# Designing a minibinder against a Bacteroidota acyltransferase

The binder covers a helix and its flanking loops near the N-terminus of an acyltransferase from Bacteroidota. This surface offers leucine, isoleucine and phenylalanine side chains, bordered by positively charged residues.

The target sequence, possibly one domain of the protein: MILNRLFRKIRTSIFLHGLKEKGKYISLFFPLTIEGKSNVSIGSNTGIGSYVHIWGGGGVKIGSNVLIAAHCCITSLGHNYHSSKIREGSMISKSVSIEDDVWLGYNVTVLPGVTIGKGSVIGAGSVVCSDIPPYSIAVGNPAKVIKRRIM

The 72-residue starting binder: DNEEAKEMIKEIRDFLESVDDVEEVDLDELKEEYKDDEEEEVDGVSGGAYEDGDDLYLVLSEDGKTYRARVN

Predicted complex (target, then binder):
Amino acid sequence: MILNRLFRKIRTSIFLHGLKEKGKYISLFFPLTIEGKSNVSIGSNTGIGSYVHIWGGGGVKIGSNVLIAAHCCITSLGHNYHSSKIREGSMISKSVSIEDDVWLGYNVTVLPGVTIGKGSVIGAGSVVCSDIPPYSIAVGNPAKVIKRRIM
Amino acid sequence: DNEEAKEMIKEIRDFLESVDDVEEVDLDELKEEYKDDEEEEVDGVSGGAYEDGDDLYLVLSEDGKTYRARVN
Repeated sequence: MILNRLFRKIRTSIFLHGLKEKGKYISLFFPLTIEGKSNVSIGSNTGIGSYVHIWGGGGVKIGSNVLIAAHCCITSLGHNYHSSKIREGSMISKSVSIEDDVWLGYNVTVLPGVTIGKGSVIGAGSVVCSDIPPYSIAVGNPAKVIKRRIM
Repeated sequence: DNEEAKEMIKEIRDFLESVDDVEEVDLDELKEEYKDDEEEEVDGVSGGAYEDGDDLYLVLSEDGKTYRARVN
């Protein structure tokens, strides 16, 4: 029990080594993957569930007090599909911003260039293809705002 | 458990081997200053962490030698 807590602290610290910026009290549930760590920032008190994959090469900024449930994918990278052969398509690189107090439900996909505004909730299984305004609840594929959060 | 401790020690060793700023330190002196720090030992190798202000240090002792590096 005590060993498990110590080990989690050590693994988290090693894993966060090399981030562009990091806050305090970040909780990670392994296994998970961050590619391009030097382009990824994670704020304080943010939790990231297991089997999350972050493609940081185009920039990913995750704010403070964010909850990212298991199996989410957050990608700043993609491929241009206008090439006659998919593998020959150019790389798309557009930063992703997940602002403070956001909750991503289980198995959410966030696509390149998206900003998810402060305090918003994204329902499980959603694919976020465009910006989500602050304090909003969005669901679906593509994700659409269905309601505002009542504060 | 013994397997979890072995895994932790391996991760500490791998980290220390990956960075350029590893320092050899005196284990007795370190323990005197940070008595309540957490550590585990398996097969004559010990590993752990301690805090000094906002800094977190990983520590490995093996073959009578102790090494540390800041991880944050």

All structures and binding changes here come from computation, not experiment.

The binder's first helix lies against target Leu3, Phe7, Ile10 and Ile14, while its strands reach target Leu6, Lys9 and Ile10. Each round mutates the parent, meaning the best binder so far.

## Round 1: aspartate 1 to tyrosine, glutamate 7 to tryptophan, glutamate 39 to tryptophan

The triple mutant is a poorer predicted binder. In the parent, Glu7 rests on target Phe7, while Asp1 and Glu39 only graze target Leu3 and Leu6, respectively. With three acids replaced by aromatics, no reliable pose emerges, and no single mutation can be blamed.

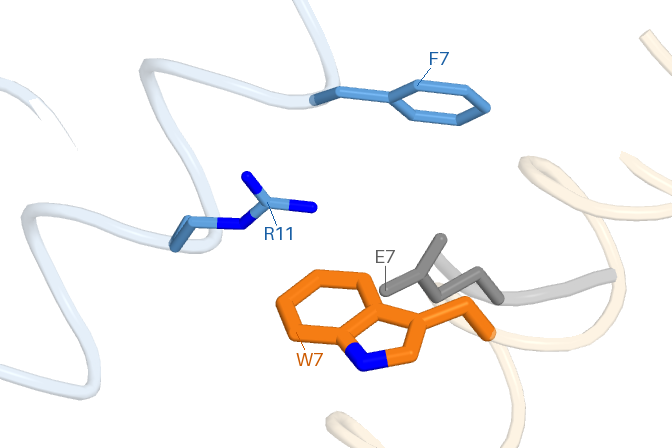
Glutamate 7 to tryptophan near target Phe7 and Arg11, with the old side chain gray, the new one orange and target residues blue. Throughout, dashed lines are the polar contacts of just the one model drawn; the text goes by what most predictions agree on, which may be fewer bonds.

## Round 2: valine 71 to leucine

The modelled interface deteriorates sharply. Binder Val71, in a loop, sits against target Ser13 and Ile14 and makes a backbone hydrogen bond to His17. The mutant cannot be placed confidently; perhaps the longer leucine disturbs that close approach.

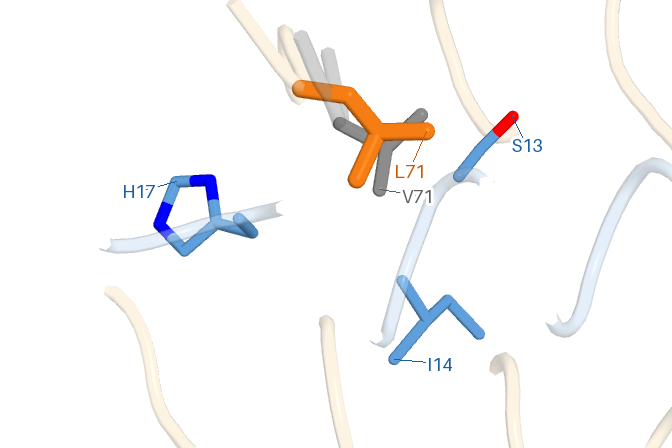
Valine 71 to leucine, with target Ser13, Ile14 and His17.

## Round 3: methionine 8 to valine

This mutation is expected to reduce affinity. From the binder's first helix, Met8 reaches target Leu3, Leu6, Phe7 and Ile10. The mutant's pose is uncertain, but short, branched valine probably cannot follow this hydrophobic patch as flexible methionine does.

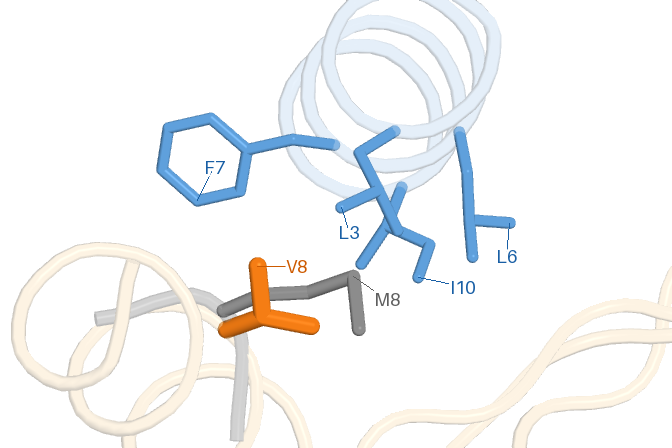
Methionine 8 to valine among target Leu3, Leu6, Phe7 and Ile10.

## Round 4: glutamate 7 to isoleucine, methionine 8 to isoleucine, glutamate 11 to aspartate

By the model, this variant is less likely to bind. All three original side chains contact target Phe7, and Glu11 also forms a salt bridge with target Arg11. Branching at position 8 or a shorter acid might hurt, but there is no dependable pose to check.

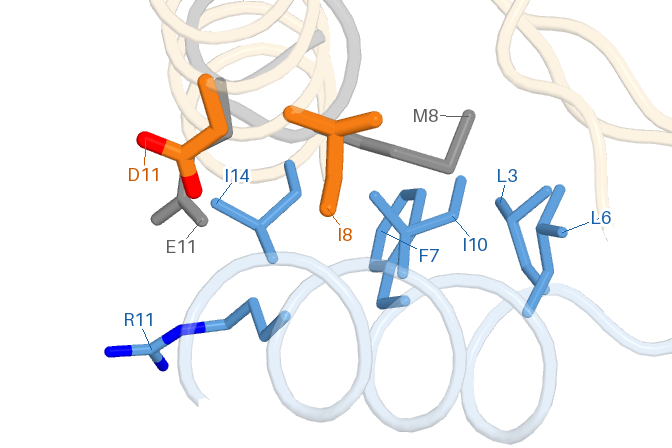
Methionine 8 to isoleucine and glutamate 11 to aspartate, with target Leu3, Leu6, Phe7, Ile10, Arg11 and Ile14.

## Round 5: glutamate 4 to alanine, glycine 48 to alanine, leucine 58 to isoleucine

Predicted binding weakens. In the parent, helical Glu4 lies against target Leu3, Asn4 and Phe7. On the strands, Gly48 brushes target Ile10, and Leu58 covers target Ile10 and Ile14. The new complex is too uncertain to show which change matters.

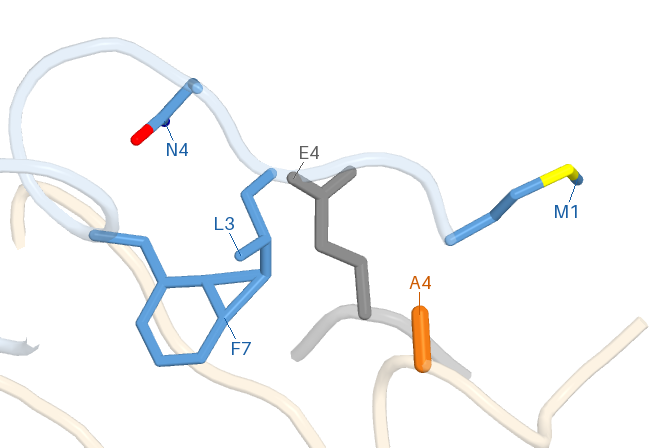
Glutamate 4 to alanine beside target Met1, Leu3, Asn4 and Phe7.

## Round 6: glutamate 4 to valine

The modelled interface improves. Where glutamate touched target Leu3, Asn4 and Phe7, valine keeps only Leu3. The gain may come from putting a compact hydrocarbon, instead of a charge that prefers water, against leucine. The Val4 design becomes the parent.

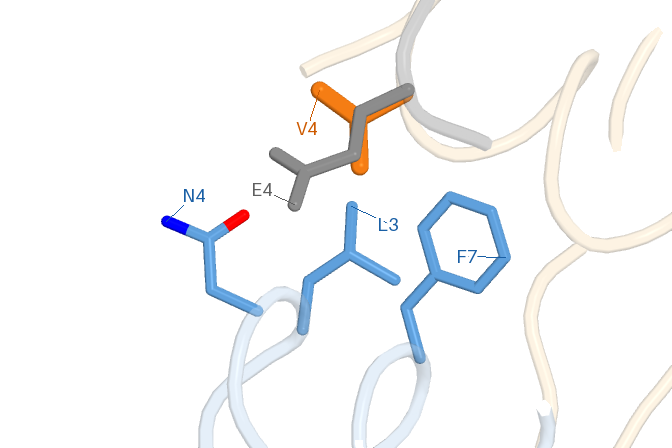
Glutamate 4 to valine, with target Leu3, Asn4 and Phe7.

## Round 7: leucine 56 to tyrosine

The result is a better predicted binder. On the binder's third strand, Leu56 contacts target Lys9; tyrosine keeps that contact and adds Ser13. Its ring plausibly suits the lysine's hydrocarbon stem while spanning the next helical turn. Tyr56 is carried forward.

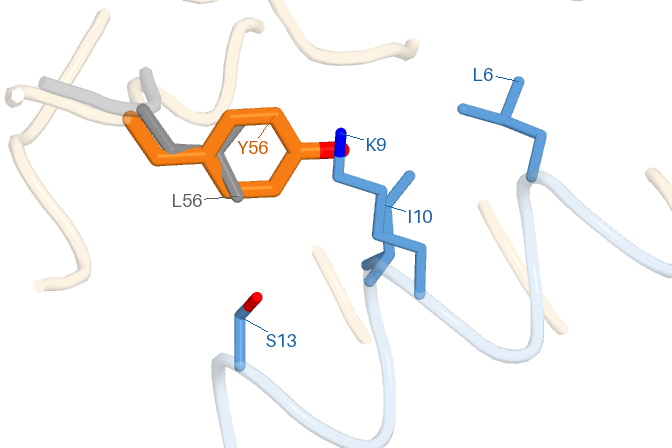
Leucine 56 to tyrosine near target Leu6, Lys9, Ile10 and Ser13.

## Round 8: lysine 35 to proline

Predicted binding is essentially unchanged. Neither residue at this loop position makes lasting contact with the target. Binder Glu38 settles onto target Leu6 without evident benefit, and the parent stays.

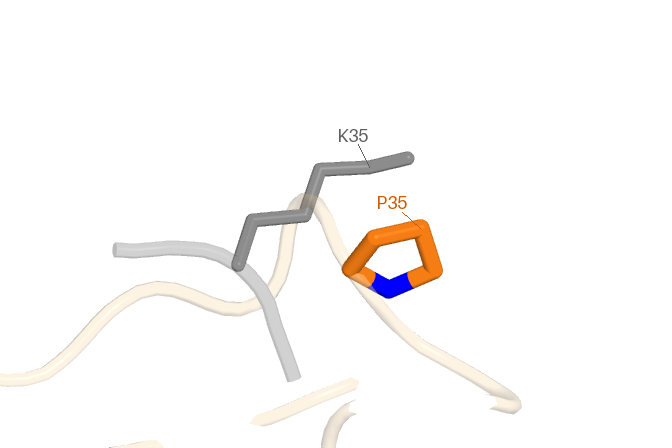
Lysine 35 to proline, with the old binder overlaid on the new pose and no target residue near enough to draw.

## Round 9: aspartate 21 to asparagine

The modelled interface holds steady. This loop residue has no stable target contact in either form, which probably explains why its charge matters little. The mutation is not kept.

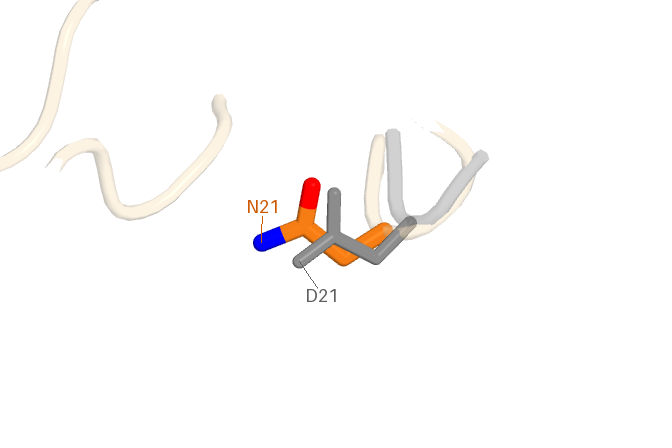
Aspartate 21 to asparagine, with no target residue close enough to show.

## Round 10: glutamate 7 to tyrosine, phenylalanine 15 to methionine, glutamate 40 to aspartate

Together these are expected to reduce affinity greatly. The parent's Glu7 meets target Phe7, its Phe15 covers target Ile14 and His17, and its Glu40 touches target Leu3. No trustworthy pose remains. Losing the ring at position 15 is one possible cause among several.

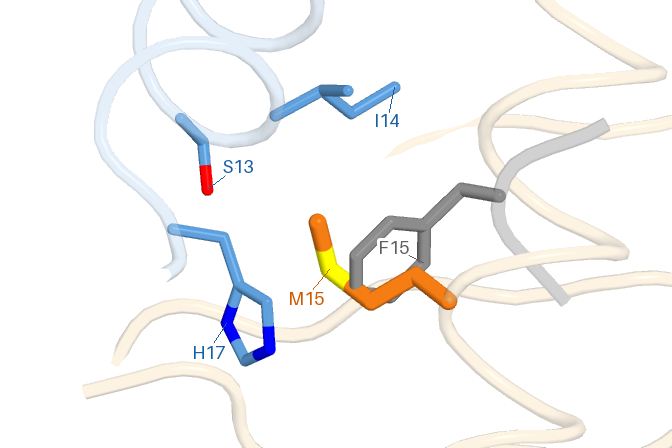
Phenylalanine 15 to methionine, with target Ser13, Ile14 and His17.

## Round 11: alanine 5 to lysine

This is a much poorer predicted binder. Helical Ala5 hardly reaches target Leu3, whereas lysine lies against it, and binder Glu11 adds packing against target Arg11. These extra contacts do not explain the loss, though added positive charge may be unwelcome near this basic helix.

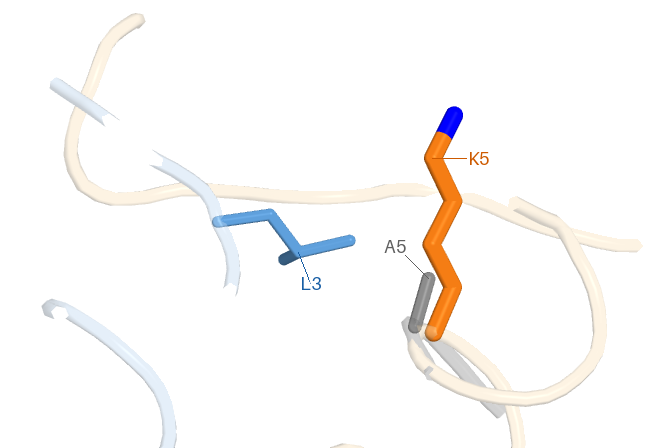
Alanine 5 to lysine beside target Leu3.

## Round 12: glutamate 7 to tryptophan

Alone, this mutation makes binding far less likely, by the model. Binder Glu7 rests on target Phe7, and pairing two aromatics might seem attractive, yet no convincing pose results. The site may favor an acid near target Arg11, or accommodate a large ring poorly.

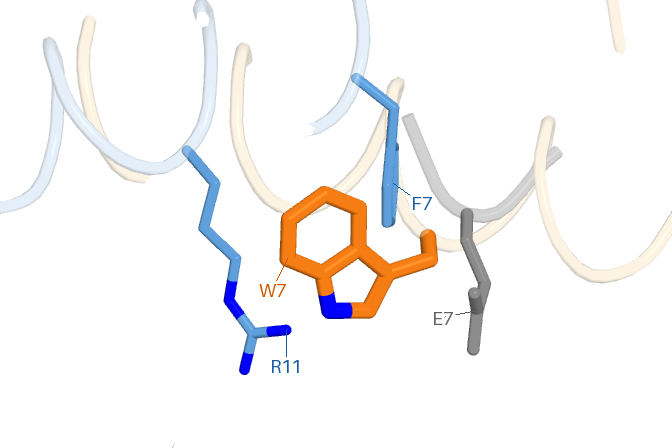
Glutamate 7 to tryptophan next to target Phe7 and Arg11.

## Round 13: glutamate 38 to glutamine

Expected affinity stays about level. In this parent, strand residue Glu38 only skims target Leu6; glutamine skims both Leu6 and Met1. Such glancing contact apparently cares little about charge, and the parent is retained.

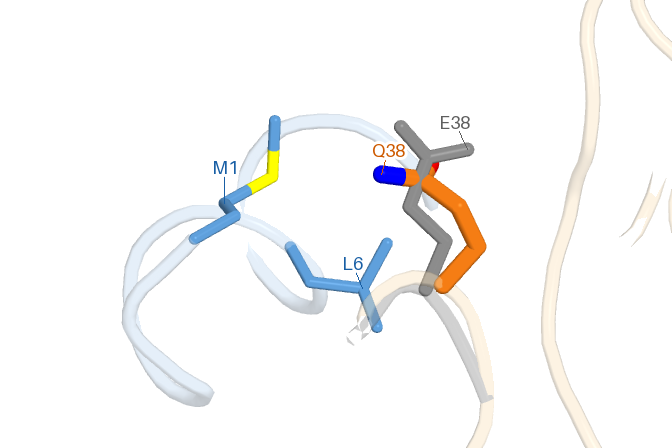
Glutamate 38 to glutamine, with target Met1 and Leu6.

## Round 14: aspartate 1 to valine, glutamate 11 to arginine, arginine 70 to serine

The modelled interface deteriorates severely. Binder positions 1 and 70 remain marginal contacts with target Leu3 and His17, respectively. The new arginine still touches target Phe7, but lies against target Arg11, replacing a salt bridge with neighboring like charges. Binder Val71 also shifts its backbone hydrogen bond from target His17 to Lys22. Repulsion is a plausible cause, though it is not tested alone.

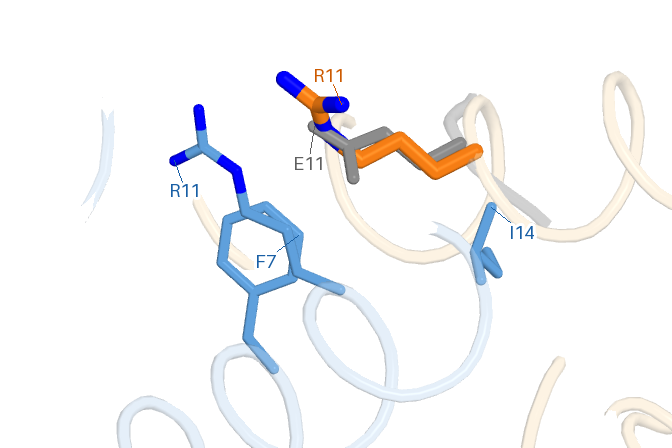
Glutamate 11 to arginine near target Phe7, Arg11 and Ile14.

## Round 15: alanine 49 to tryptophan

Predicted affinity falls steeply. Ala49, on the binder's second strand, sits directly against target Ile10. The mutant has no reliable placement, suggesting that there is too little room here for tryptophan.

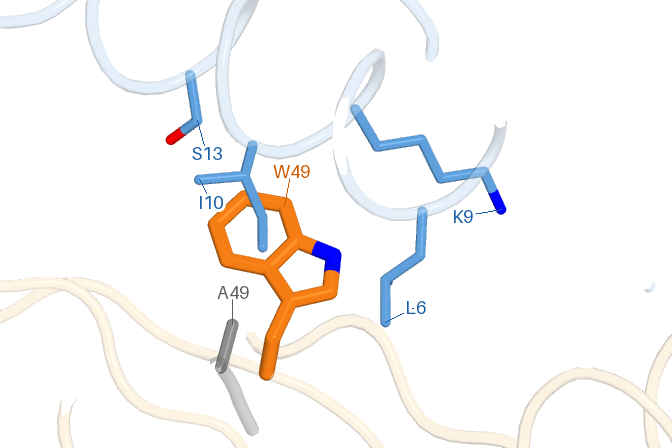
Alanine 49 to tryptophan, with target Leu6, Lys9, Ile10 and Ser13.

## Round 16: tyrosine 56 to isoleucine

The mutant is a far poorer predicted binder. Tyrosine lies against target Lys9 and Ser13, while isoleucine loses Lys9 and scarcely reaches Ser13. Taken with the original leucine, this suggests that reach and shape matter more here than hydrophobicity.

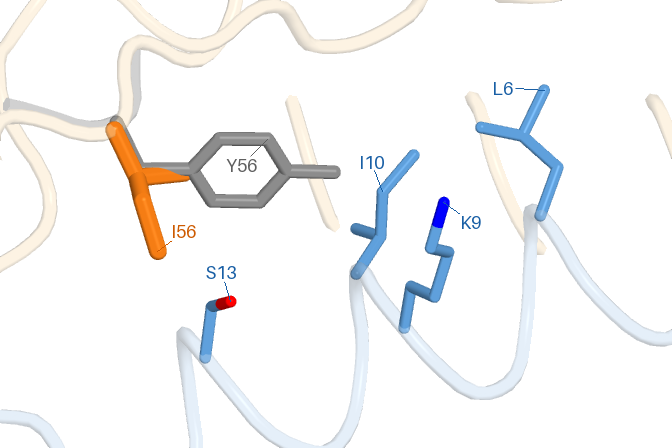
Tyrosine 56 to isoleucine beside target Leu6, Lys9, Ile10 and Ser13.

## Round 17: methionine 8 to phenylalanine

By the model, binding becomes much less likely. Methionine's fit among target Leu3, Leu6, Phe7 and Ile10 gives way to an uncertain pose. Since both smaller valine and larger phenylalanine lose ground, the patch seems to want a slender, flexible chain.

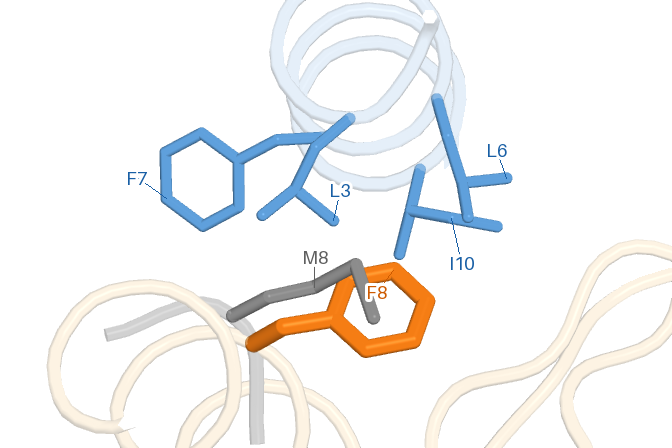
Methionine 8 to phenylalanine among target Leu3, Leu6, Phe7 and Ile10.

## Round 18: glutamate 11 to methionine, lysine 35 to proline, aspartate 37 to leucine

This combination is expected to enhance affinity. Methionine gives up the salt bridge but packs against both target Phe7 and Arg11, plausibly using the arginine's hydrocarbon stem without charge repulsion. In the binder's loop, Pro35 makes no lasting target contact, and Leu37 loses aspartate's faint contacts with target Ile2 and Leu6. Binder Glu38 again settles onto target Leu6.

Proline alone was neutral in round 8, but the contributions of Met11 and Leu37 cannot be separated. All three enter the parent.

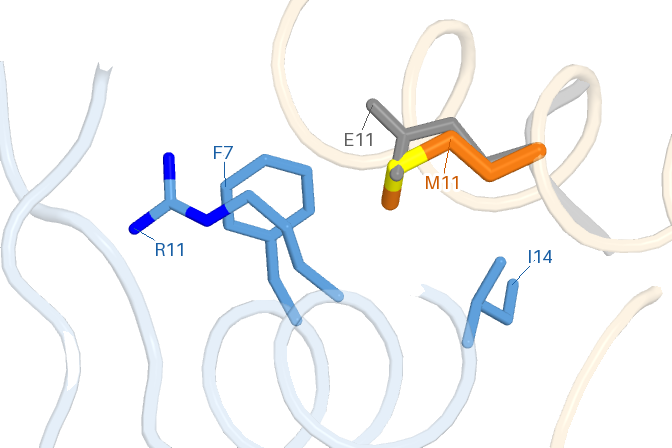
Glutamate 11 to methionine, with target Phe7, Arg11 and Ile14.

## Round 19: valine 4 to isoleucine, glutamate 7 to glutamine, phenylalanine 15 to leucine

The modelled interface worsens greatly. In the parent, Val4 now contacts target Leu3 and Phe7, Glu7 meets target Phe7, and Phe15 covers target Ile14 and His17. Each mutation looks conservative, yet together they leave no credible pose, and the cause is unresolved.

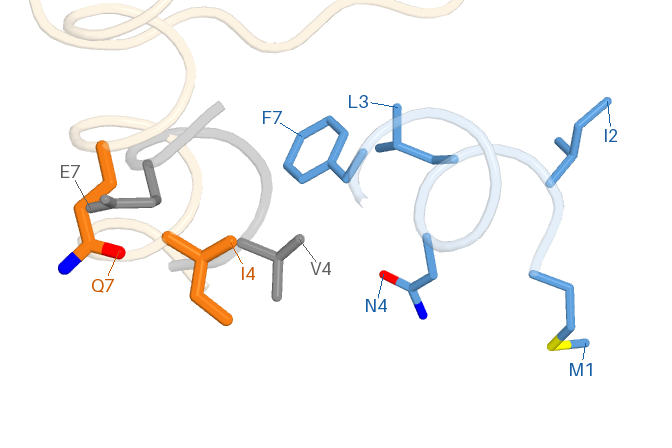
Valine 4 to isoleucine and glutamate 7 to glutamine, with target Met1, Ile2, Leu3, Asn4 and Phe7.

## The final design

The best design comes from round 18 and carries Val4, Met11, Pro35, Leu37 and Tyr56. It is a far better predicted binder than the start, with a confidently modelled interface.

Its sequence: DNEVAKEMIKMIRDFLESVDDVEEVDLDELKEEYPDLEEEEVDGVSGGAYEDGDDYYLVLSEDGKTYRARVN

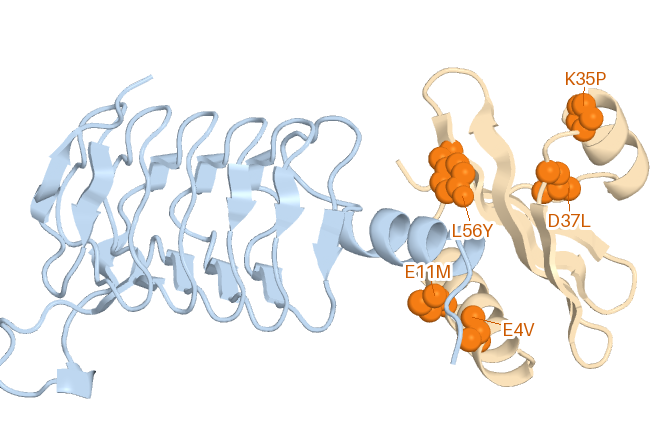
The final complex, with the target pale blue, the binder pale orange and side chains that differ from the start as orange spheres.

## What this target wants

The predictions favor closely fitted hydrophobic side chains along the target's helix: compact Val4 against target Leu3 and Phe7, flexible Met8 among target Leu6, Phe7 and Ile10, and small Ala49 against target Ile10. Tyr56 spans target Lys9 and Ser13, while Val71 fits against target Ser13 and Ile14 and hydrogen-bonds to His17 through the backbone.

Met11 appears to suit target Phe7 and Arg11, and Phe15 target Ile14 and His17, although both positions change only in combinations. Binder Ile12 and Leu58 add cover over target Ile10. Glu7 stays against target Phe7, and Glu51 and Asp54 form salt bridges with target Lys9 and Lys24; those pairs are untested.

The predictions disfavor tryptophan at binder positions 7 and 49, valine or phenylalanine at 8, isoleucine at 56, leucine at 71, lysine at 5 and probably arginine at 11. Overall, they favor matching each side chain's shape to its site over simply adding bulk or contacts.